The binder covers a largely helical surface near the N-terminus of an F-box domain-containing protein from Petrosaviidae. Much of this surface is hydrophobic, with charged side chains along its margins, and the binder, a 67-residue minibinder, lays two helices across it.

Target sequence: MSVLPDEIWALILEMGTAFGRLTYRDLCALAIASRRLNRLARDPALWATLLALDFPAGRHEPHDKATSVKSLYRIRFERDKARQLAAARRAVLYAESRVAASRKRLEELESSLAREGKRLKAAVSELADLERARTASVALNVWQPQVVRGRQKQIVEQCTVPVESRLGALKMEIKVCKQQIAIFNKAYNEEKKKLSEYNEALTSLKYHPLRSNFDSTIRHSNKQKRLKQSSDLKYGDGPVEQERVESLPNKSI

Starting binder sequence: SLEYLLRNFEMALEIVREFRREVEEELRRDPGDEELKEIIRALKKLEFVIMDLIEIVREEIEEERGS

Co-folded model of the target and the binder:
């Protein structure tokens, strides 16, 4: 600990605070945990030196490297932040794409259901007409077989042969339409459930963009919450691990 | 020099890690201590800052050698 220069610790604290990785609350915790860090965190001259930036350590290349590292840290921090924002934007776009694709599939299924429903209705109507015609033909054959049958027999025989074949074809078509409608209805209900899930996921992403996985407080900027949390920190003197203070009177901010 | 900065950042990282482990051990003895939890959280954040600085300096050293 005493092996390292104060300038190194001061640079680390400056970088941490300047880019929002360390909050005021974190500095208070570090200050209680170590007397050396407490001195660095409270020394306004050291902070002024860090904010004034360029240790004007002269023109030696070794002295300029600290300033160069500070500039590189800023560039990396901004790049990482931009990368996080780009990743969050891509996640939203992907979720929107899934919702759009699911809506399109529902529209396709609705169209298919309407088409099959129309086919079923037409086939059922034609079957009913054919059954009525066959019934009427049978009734005529029972009552006037000879004379009426000469003319009716021609019509009935032509109707009977193609009628029985057409009846079978219509019954098969109705069965297939009903099976297709059942398949499309099942697919529709499953896709509707997926769409609901996709919408919930999209809403969650828009209200709560990707959080940083570590204890970053960059987007936690409610100042009243920070002041409240600071009053709860209970920092005081004492050993680092033992410095607690249920009643620590530290209200300084 | 960059090598000087790298050495000091690496030493700082080890010092903070050792300290964090000591505080974590104390927390195991008193798991309800909110102050120790806050100190551990702050030390972890400090470690990330130092690790970022180490990476930056290492990359700069690589560029000076391999450019």
């Amino acid at each position: 600990m005493s092996v390292l220069p104060d300038e190194i610790w001061a640079l680390i604290l400056e970088m941490g605070t300047a880019f929002g990785r360390l909050t005021y609350r974190d500095l208070c915790a570090l200050a209680i945990a170590s007397r050396r860090l407490n001195r660095l965190a409270r020394d306004p001259a050291l902070w002024a030196t860090l904010l004034a930036l360029d240790f004007p350590a002269g023109r030696h290349e070794p002295h300029d490297k600290a300033t160069s590292v500070k500039s590189l840290y800023r560039i990396r921090f901004e790049r990482d932040k931009a990368r996080q924002l780009a990743a969050a934007r891509r996640a939203v776009l992907y979720a929107e794409s899934r919702v759009a694709a699911s809506r399109k599939r529902l529209e396709e299924l609705e169209s298919s259901l309407a088409r099959e429903g129309k086919r079923l209705k037409a086939a059922v109507s034609e079957l009913a007409d054919l059954e009525r015609a066959r019934t009427a033909s049978v009734a005529l054959n029972v009552w006037q077989p000879q004379v009426v049958r000469g003319r009716q027999k021609q019509i009935v025989e032509q109707c009977t042969v193609p009628v029985e074949s057409r009846l079978g074809a219509l019954k098969m078509e109705i069965k297939v339409c009903k099976q297709q409608i059942a398949i499309f209805n099942k697919a529709y209900n499953e896709e509707k459930k997926k769409l609901s899930e996709y919408n919930e996921a999209l809403t969650s992403l828009k209200y709560h963009p990707l959080r940083s996985n570590f204890d970053s407080t960059i987007r936690h900027s409610n100042k009243q919450k920070r002041l409240k949390q600071s009053s709860d920190l209970k920092y005081g003197d004492g050993p680092v691990e033992q410095e607690r203070v249920e009643s620590l009177p530290n209200k300084s901010i | 020099s960059l090598e000087y900065l790298l050495r000091n950042f690496e030493m700082a990282l080890e010092i903070v890690r050792e300290f964090r482990r000591e505080v974590e051990e104390e927390l195991r003895r008193d798991p309800g201590d909110e102050e120790l939890k806050e100190i551990i959280r702050a030390l972890k954040k400090l470690e990330f800052v130092i690790m970022d600085l180490i990476e930056i300096v290492r990359e700069e050293i690589e560029e000076e050698r391999g450019s």

At the outset, the first helix rests on the target's Leu4, Ile8, Trp9 and Ile12. The second crosses target Ala33, Leu30 and Asp26, passes Arg21 and reaches Tyr73 and Arg76. All structures and binding effects described here are computed by a model, and none is measured. Each trial makes its replacements in the binder, starting from the best design so far.

The first trial, E35I, replaces a second-helix glutamate that grazes target Ile32, Leu233 and Lys234. The takeaway is that predicted binding holds steady, and the starting design is retained. The binder shifts and Ile35 only brushes target Ile32, probably burying too little surface to matter.

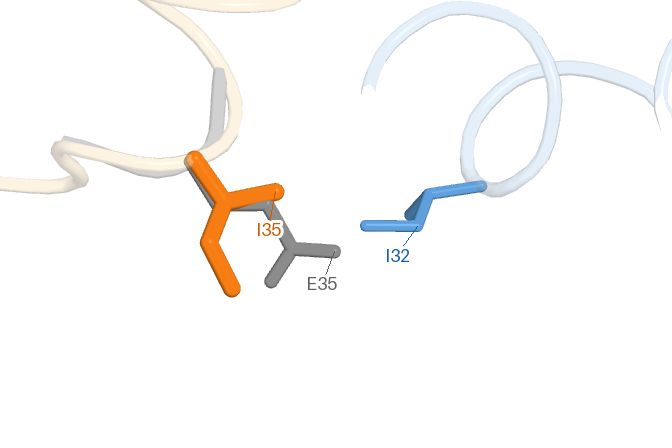
E35I beside target Ile32, with the old side chain in gray, the new one in orange and target residues in blue. Each close-up shows one of several predicted models, with close polar atoms joined by dashes; only those that persist from model to model count as bonds in the text.

The next trial combines M11G, A12I and E35H. Binder Met11 lies against target Leu4, binder Ala12 against target Trp9, and Glu35 at the interface edge. This variant is predicted to be affinity-lowering and is dropped. No reliable pose emerges. Glycine may weaken the first helix, or isoleucine may crowd the tryptophan, but the replacements cannot be judged separately.

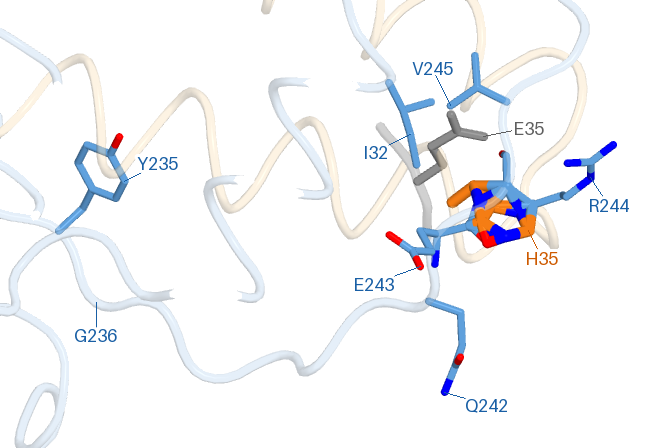
E35H with nearby target residues, including Ile32, Tyr235 and Arg244.

I15L and I50V alter binder Ile15, which touches target Met1, Leu4 and Trp9, and binder Ile50, which touches target Ile12. The variant is expected to bind on par with the best design so far and is not kept. Apart from Met1, these partners persist, suggesting that both sites accept similar aliphatic side chains.

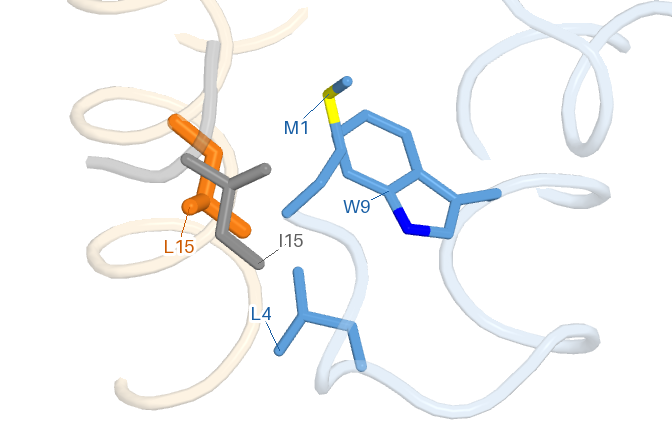
I15L among target Met1, Leu4 and Trp9.

E59S replaces a glutamate late in the second helix that has no stable partner on the target. Here modelled binding improves, and the variant becomes the best design so far. The pose shifts, but Ser59 also lacks a stable partner, so its contacts do not explain the gain.

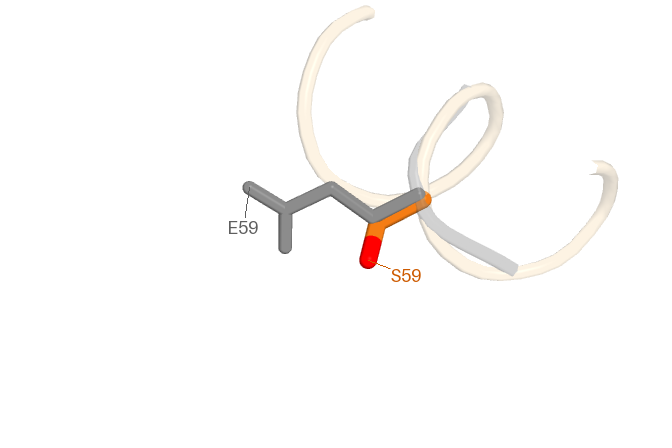
E59S, with no target residue near enough to be drawn.

E18D and E35K change binder Glu18, which makes no lasting contact, and Glu35, which now rests on target Ile32. The prediction classes this pair as affinity-lowering, and it is discarded. Lys35 still meets Ile32, while target Arg76 trades its salt bridge with binder Glu55 for one with Glu60. Either the charge reversal or aspartate's poorer helix propensity could be responsible.

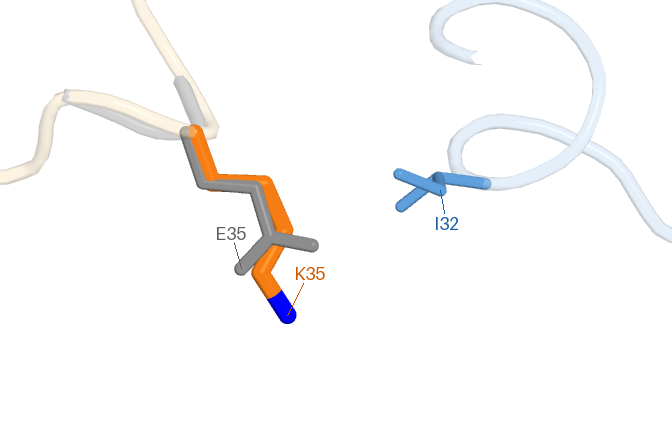
E35K next to target Ile32.

The following trial joins I39M, A42P and E64A. Binder Ile39 sits on target Ala29 and Ala33, Ala42 on target Asp26 and Leu30, and Glu64 pairs with target Lys65. Binding is expected to match the best design so far, which stands. Met39 keeps Ala33, Pro42 adds Ala29 to its site's partners, and the Lys65 salt bridge disappears. That bridge seems dispensable, although opposing effects may cancel.

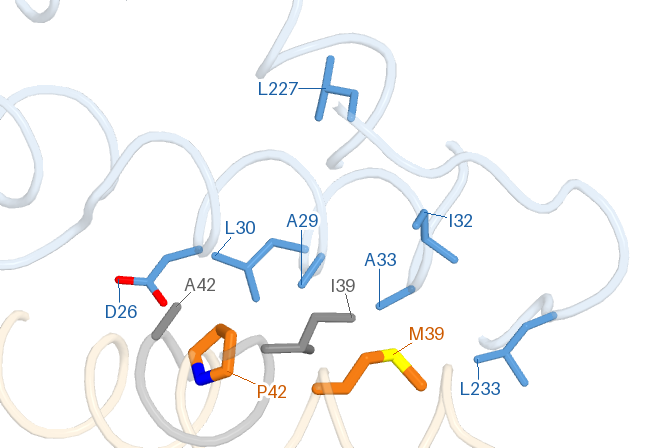
A42P and I39M facing target Asp26, Ala29, Leu30 and Ala33.

E18R, F19S and E26R all fall in the first helix, where binder Phe19 contacts target Ala33 and neither glutamate has a steady partner. Predicted binding deteriorates, so the set is dropped. Ser19 loses its contact, Arg18 merely skims target Met1, and binder Ile39 slides from target Ala33 to Ile32. Lost packing and added positive charge are both possible causes.

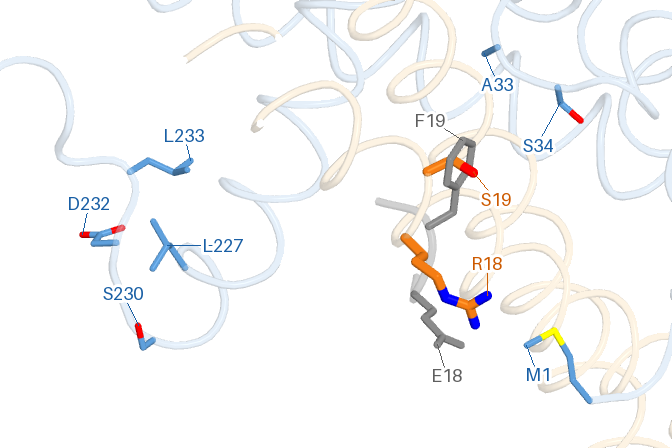
F19S and E18R near target Met1, Ala33 and Leu233.

E35K returns alongside L36F and F48M. Binder Glu35 touches target Ile32, Leu36 has no regular contact, and Phe48 leans on target Arg21. The model marks the variant as affinity-lowering, and it is set aside. Lys35 keeps Ile32, Phe36 finds no partner, and Met48 scarcely reaches Arg21. The looser packing may contribute, and Lys35 again accompanies a decline, though never on its own.

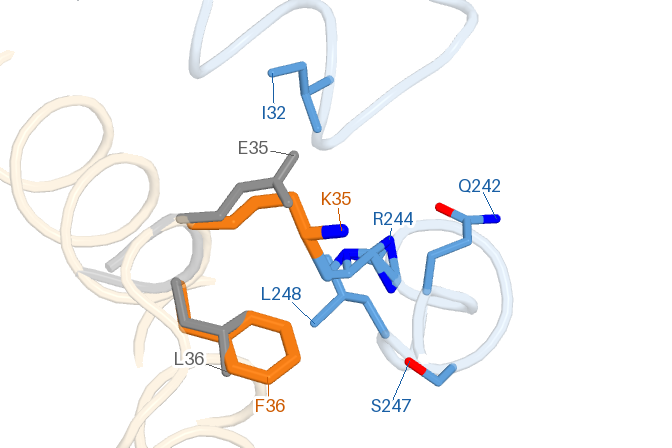
E35K and L36F with target Ile32, Gln242 and Arg244.

F19E and E22D replace binder Phe19, on target Ala33, and Glu22, which has no steady contact. This variant should, by prediction, equal the best design so far, and it is not adopted. Glu19 hardly meets Ala33, while in the shifted pose binder Ser59 hydrogen-bonds to target Arg76. The ring at position 19 thus appears inessential, which cautions against blaming F19S alone for the earlier decline.

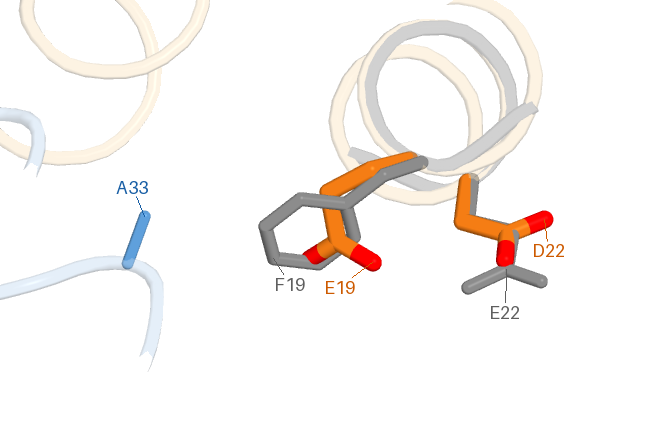
F19E and E22D, with target Ala33.

L43R, L46K and D52E lie along the second helix. Both binder leucines contact target Leu30, and Leu46 also meets target Ile12. Binder Asp52 pairs with target Arg21 and Arg76 and rests on Tyr73. Computed binding deteriorates sharply, and the variant is dropped. The model finds no dependable pose. Burying charges against a hydrophobic patch is the likeliest cause, although D52E cannot be excluded.

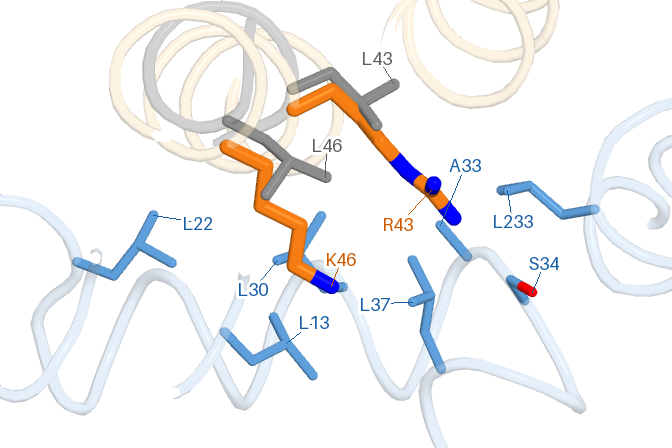
L46K and L43R near target Leu13, Leu22, Leu30 and Ala33.

I39V shortens the binder side chain lying over target Ala29 and Ala33. It is predicted to be affinity-lowering and is not retained. Val39 keeps both partners, but the pose moves and binder Glu35 leaves target Ile32. The cost may lie in this repositioning more than in the valine's own contacts.

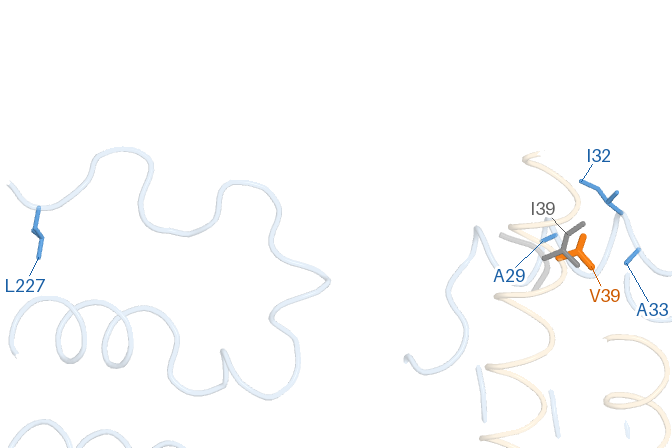
I39V beside target Ala29, Ile32 and Ala33.

The next trial pairs M11V with I39V, changing the binder residues on target Leu4 and on target Ala29 and Ala33, respectively. The pair is expected to bind more strongly than the best design so far, and both replacements are carried forward. Val11 stays on Leu4, while Val39 keeps only Ala33. Since I39V alone is unfavorable, M11V makes the difference, by itself or through the pairing. A compact side chain may let the first helix settle better.

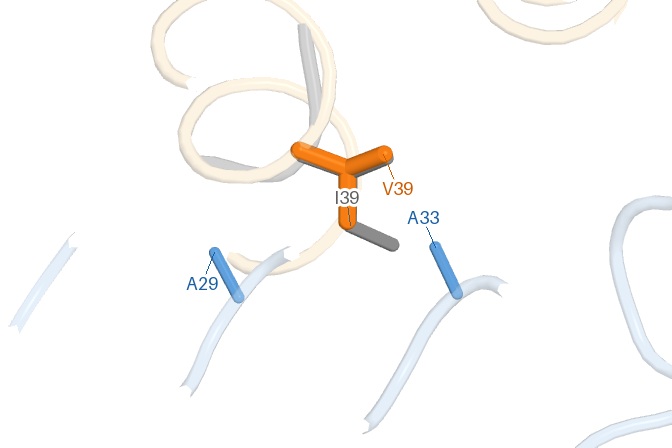
I39V with target Ala29 and Ala33.

E38Q neutralizes a binder glutamate that now only skirts target Arg25 and Ala29. Predicted binding deteriorates greatly, and the replacement is dropped. Gln38 makes the same faint contacts, but binder Ile15 and Phe19 lose target Leu233, and Glu35 loses target Ile32. Weaker attraction to Arg25 may play a part, though local contacts hardly explain so large an effect.

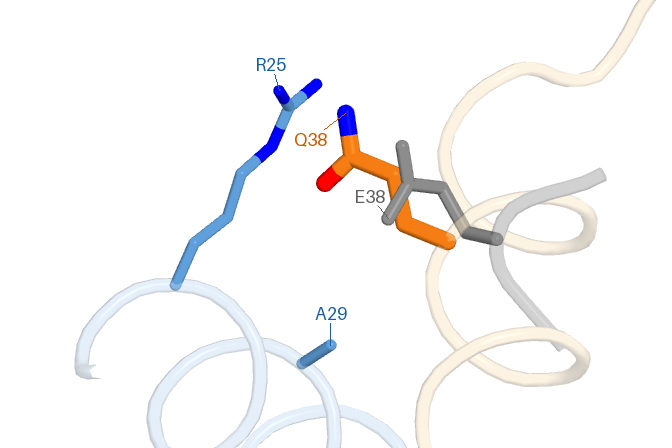
E38Q near target Arg25 and Ala29.

E34W, E35D and E38Q are then tried together at the start of the second helix. Binder Glu34 has no stable contact, Glu35 rests on target Ile32, and Glu38 skirts target Arg25 and Ala29. The variant is computed to be affinity-enhancing and becomes the best design so far. Trp34 lies against target Arg219, while Asp35 forms a salt bridge with Arg219, hydrogen-bonds to target His220 and contacts target Lys223. Gln38 just brushes Ala29. Given the result for E38Q alone, the gain probably comes from positions 34 and 35 engaging this basic helix.

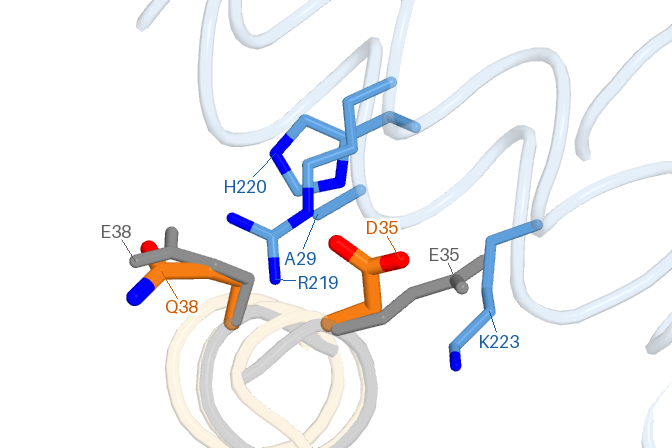
E35D and E38Q with target Ala29, Arg219, His220 and Lys223.

F19M replaces the binder ring that touches target Ala33 and Leu233. Its modelled binding is level with the best design so far, which is retained. Met19 keeps Ala33 but not Leu233, and binder Arg41 gains a salt bridge with target Asp26. Position 19 again appears tolerant.

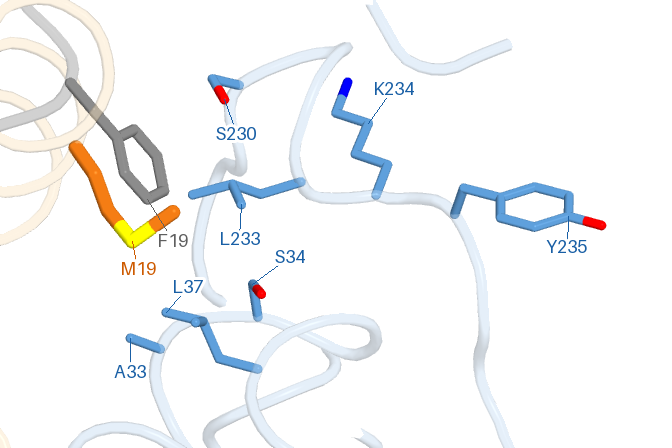
F19M among target Ala33, Leu37 and Leu233.

I15F and E26K change binder Ile15, on target Leu4 and Trp9, and binder Glu26, which lacks a steady partner. Predicted binding holds steady, and neither is kept. Phe15 retains Trp9 and exchanges Leu4 for target Met1, while Lys26 remains unpartnered. There seems to be room for a ring at position 15, but little reward.

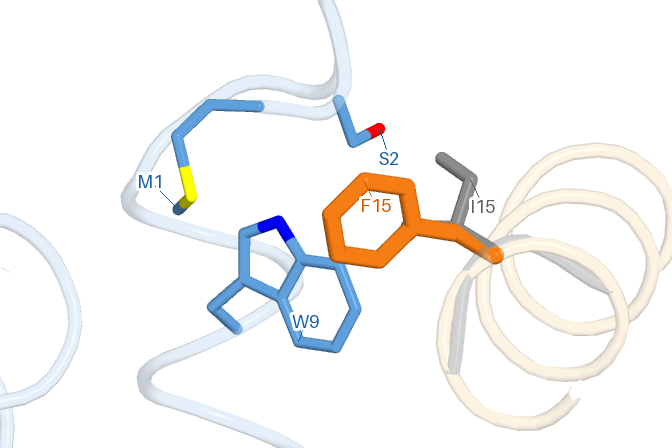
I15F beside target Met1, Ser2 and Trp9.

K45V removes a binder lysine that lies against target Asp26 and forms a salt bridge with it. The replacement is predicted to be affinity-preserving and is not carried forward. Val45 contacts target Arg21, Leu22 and Asp26, so the wider packing plausibly offsets the lost charge pair.

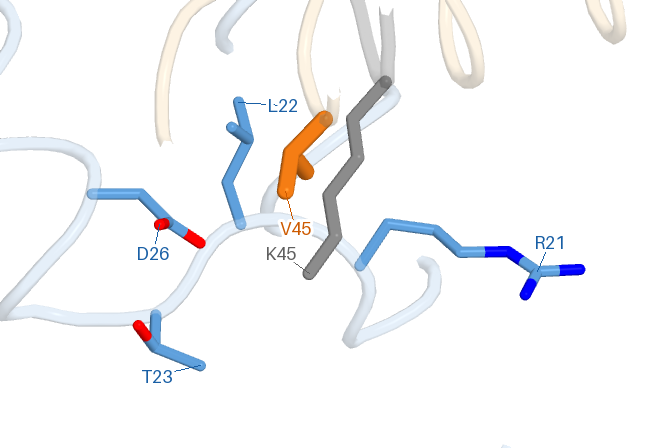
K45V with target Arg21, Leu22, Thr23 and Asp26.

V23A, W34E and Q38D alter binder Val23, which has no lasting contact, Trp34, on target Arg219, and Gln38, which brushes target Ala29. The variant is expected to bind about as well as the best design so far, which stays in place. Ala23 grazes target Leu227, Glu34 only just reaches Arg219, and Asp38 remains marginal. Tryptophan therefore looks replaceable, which points to Asp35 as the more important residue, although the accompanying replacements could mask a loss.

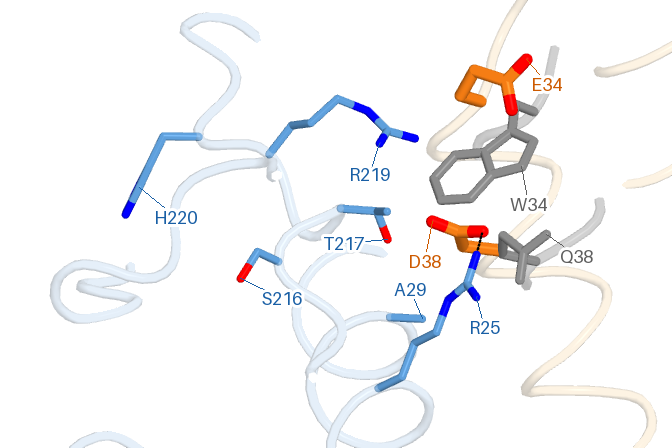
W34E and Q38D near target Arg25, Ala29, Arg219 and His220.

The overall best design carries M11V, E34W, E35D, E38Q, I39V and E59S. It has a confidently modelled interface and is predicted to bind far better than the starting design.

Final binder sequence: SLEYLLRNFEVALEIVREFRREVEEELRRDPGDWDLKQVIRALKKLEFVIMDLIEIVRSEIEEERGS

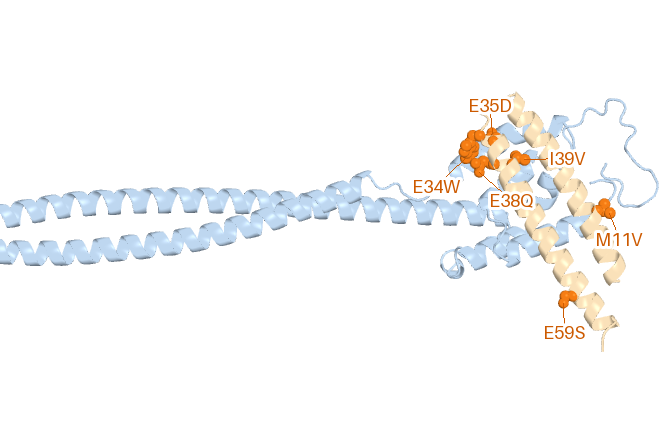
The final complex, with the target in pale blue, the binder in pale orange and side chains that differ from the start as orange spheres.

For this target, the predictions favor a hydrophobic core with acidic support at one edge. On the first helix, binder Phe9, Val11, Ala12, Ile15 and Val16 cover target Leu4, Ile8, Trp9 and Ile12, with valine preferred to methionine at position 11 in the pairing tested. On the second, Leu43, Leu46, Ile50 and Leu53 cover target Leu30, Ile12 and Met15, and appear best kept nonpolar. At the edge, binder Asp35 pairs with target Arg219, and Asp33 with target Lys223 and Arg226. Binder Asp52 supplies a further salt bridge to target Arg21. Binder positions 15, 19 and 45 accept some variety.

The predictions argue against charges at binder positions 43 and 46, lysine at 35, and glycine at 11 together with a bulkier residue at 12, although each was tested only alongside other replacements. They also disfavor I39V or E38Q introduced alone, even though both belong to the best design, so a replacement is best judged together with those that accompany it.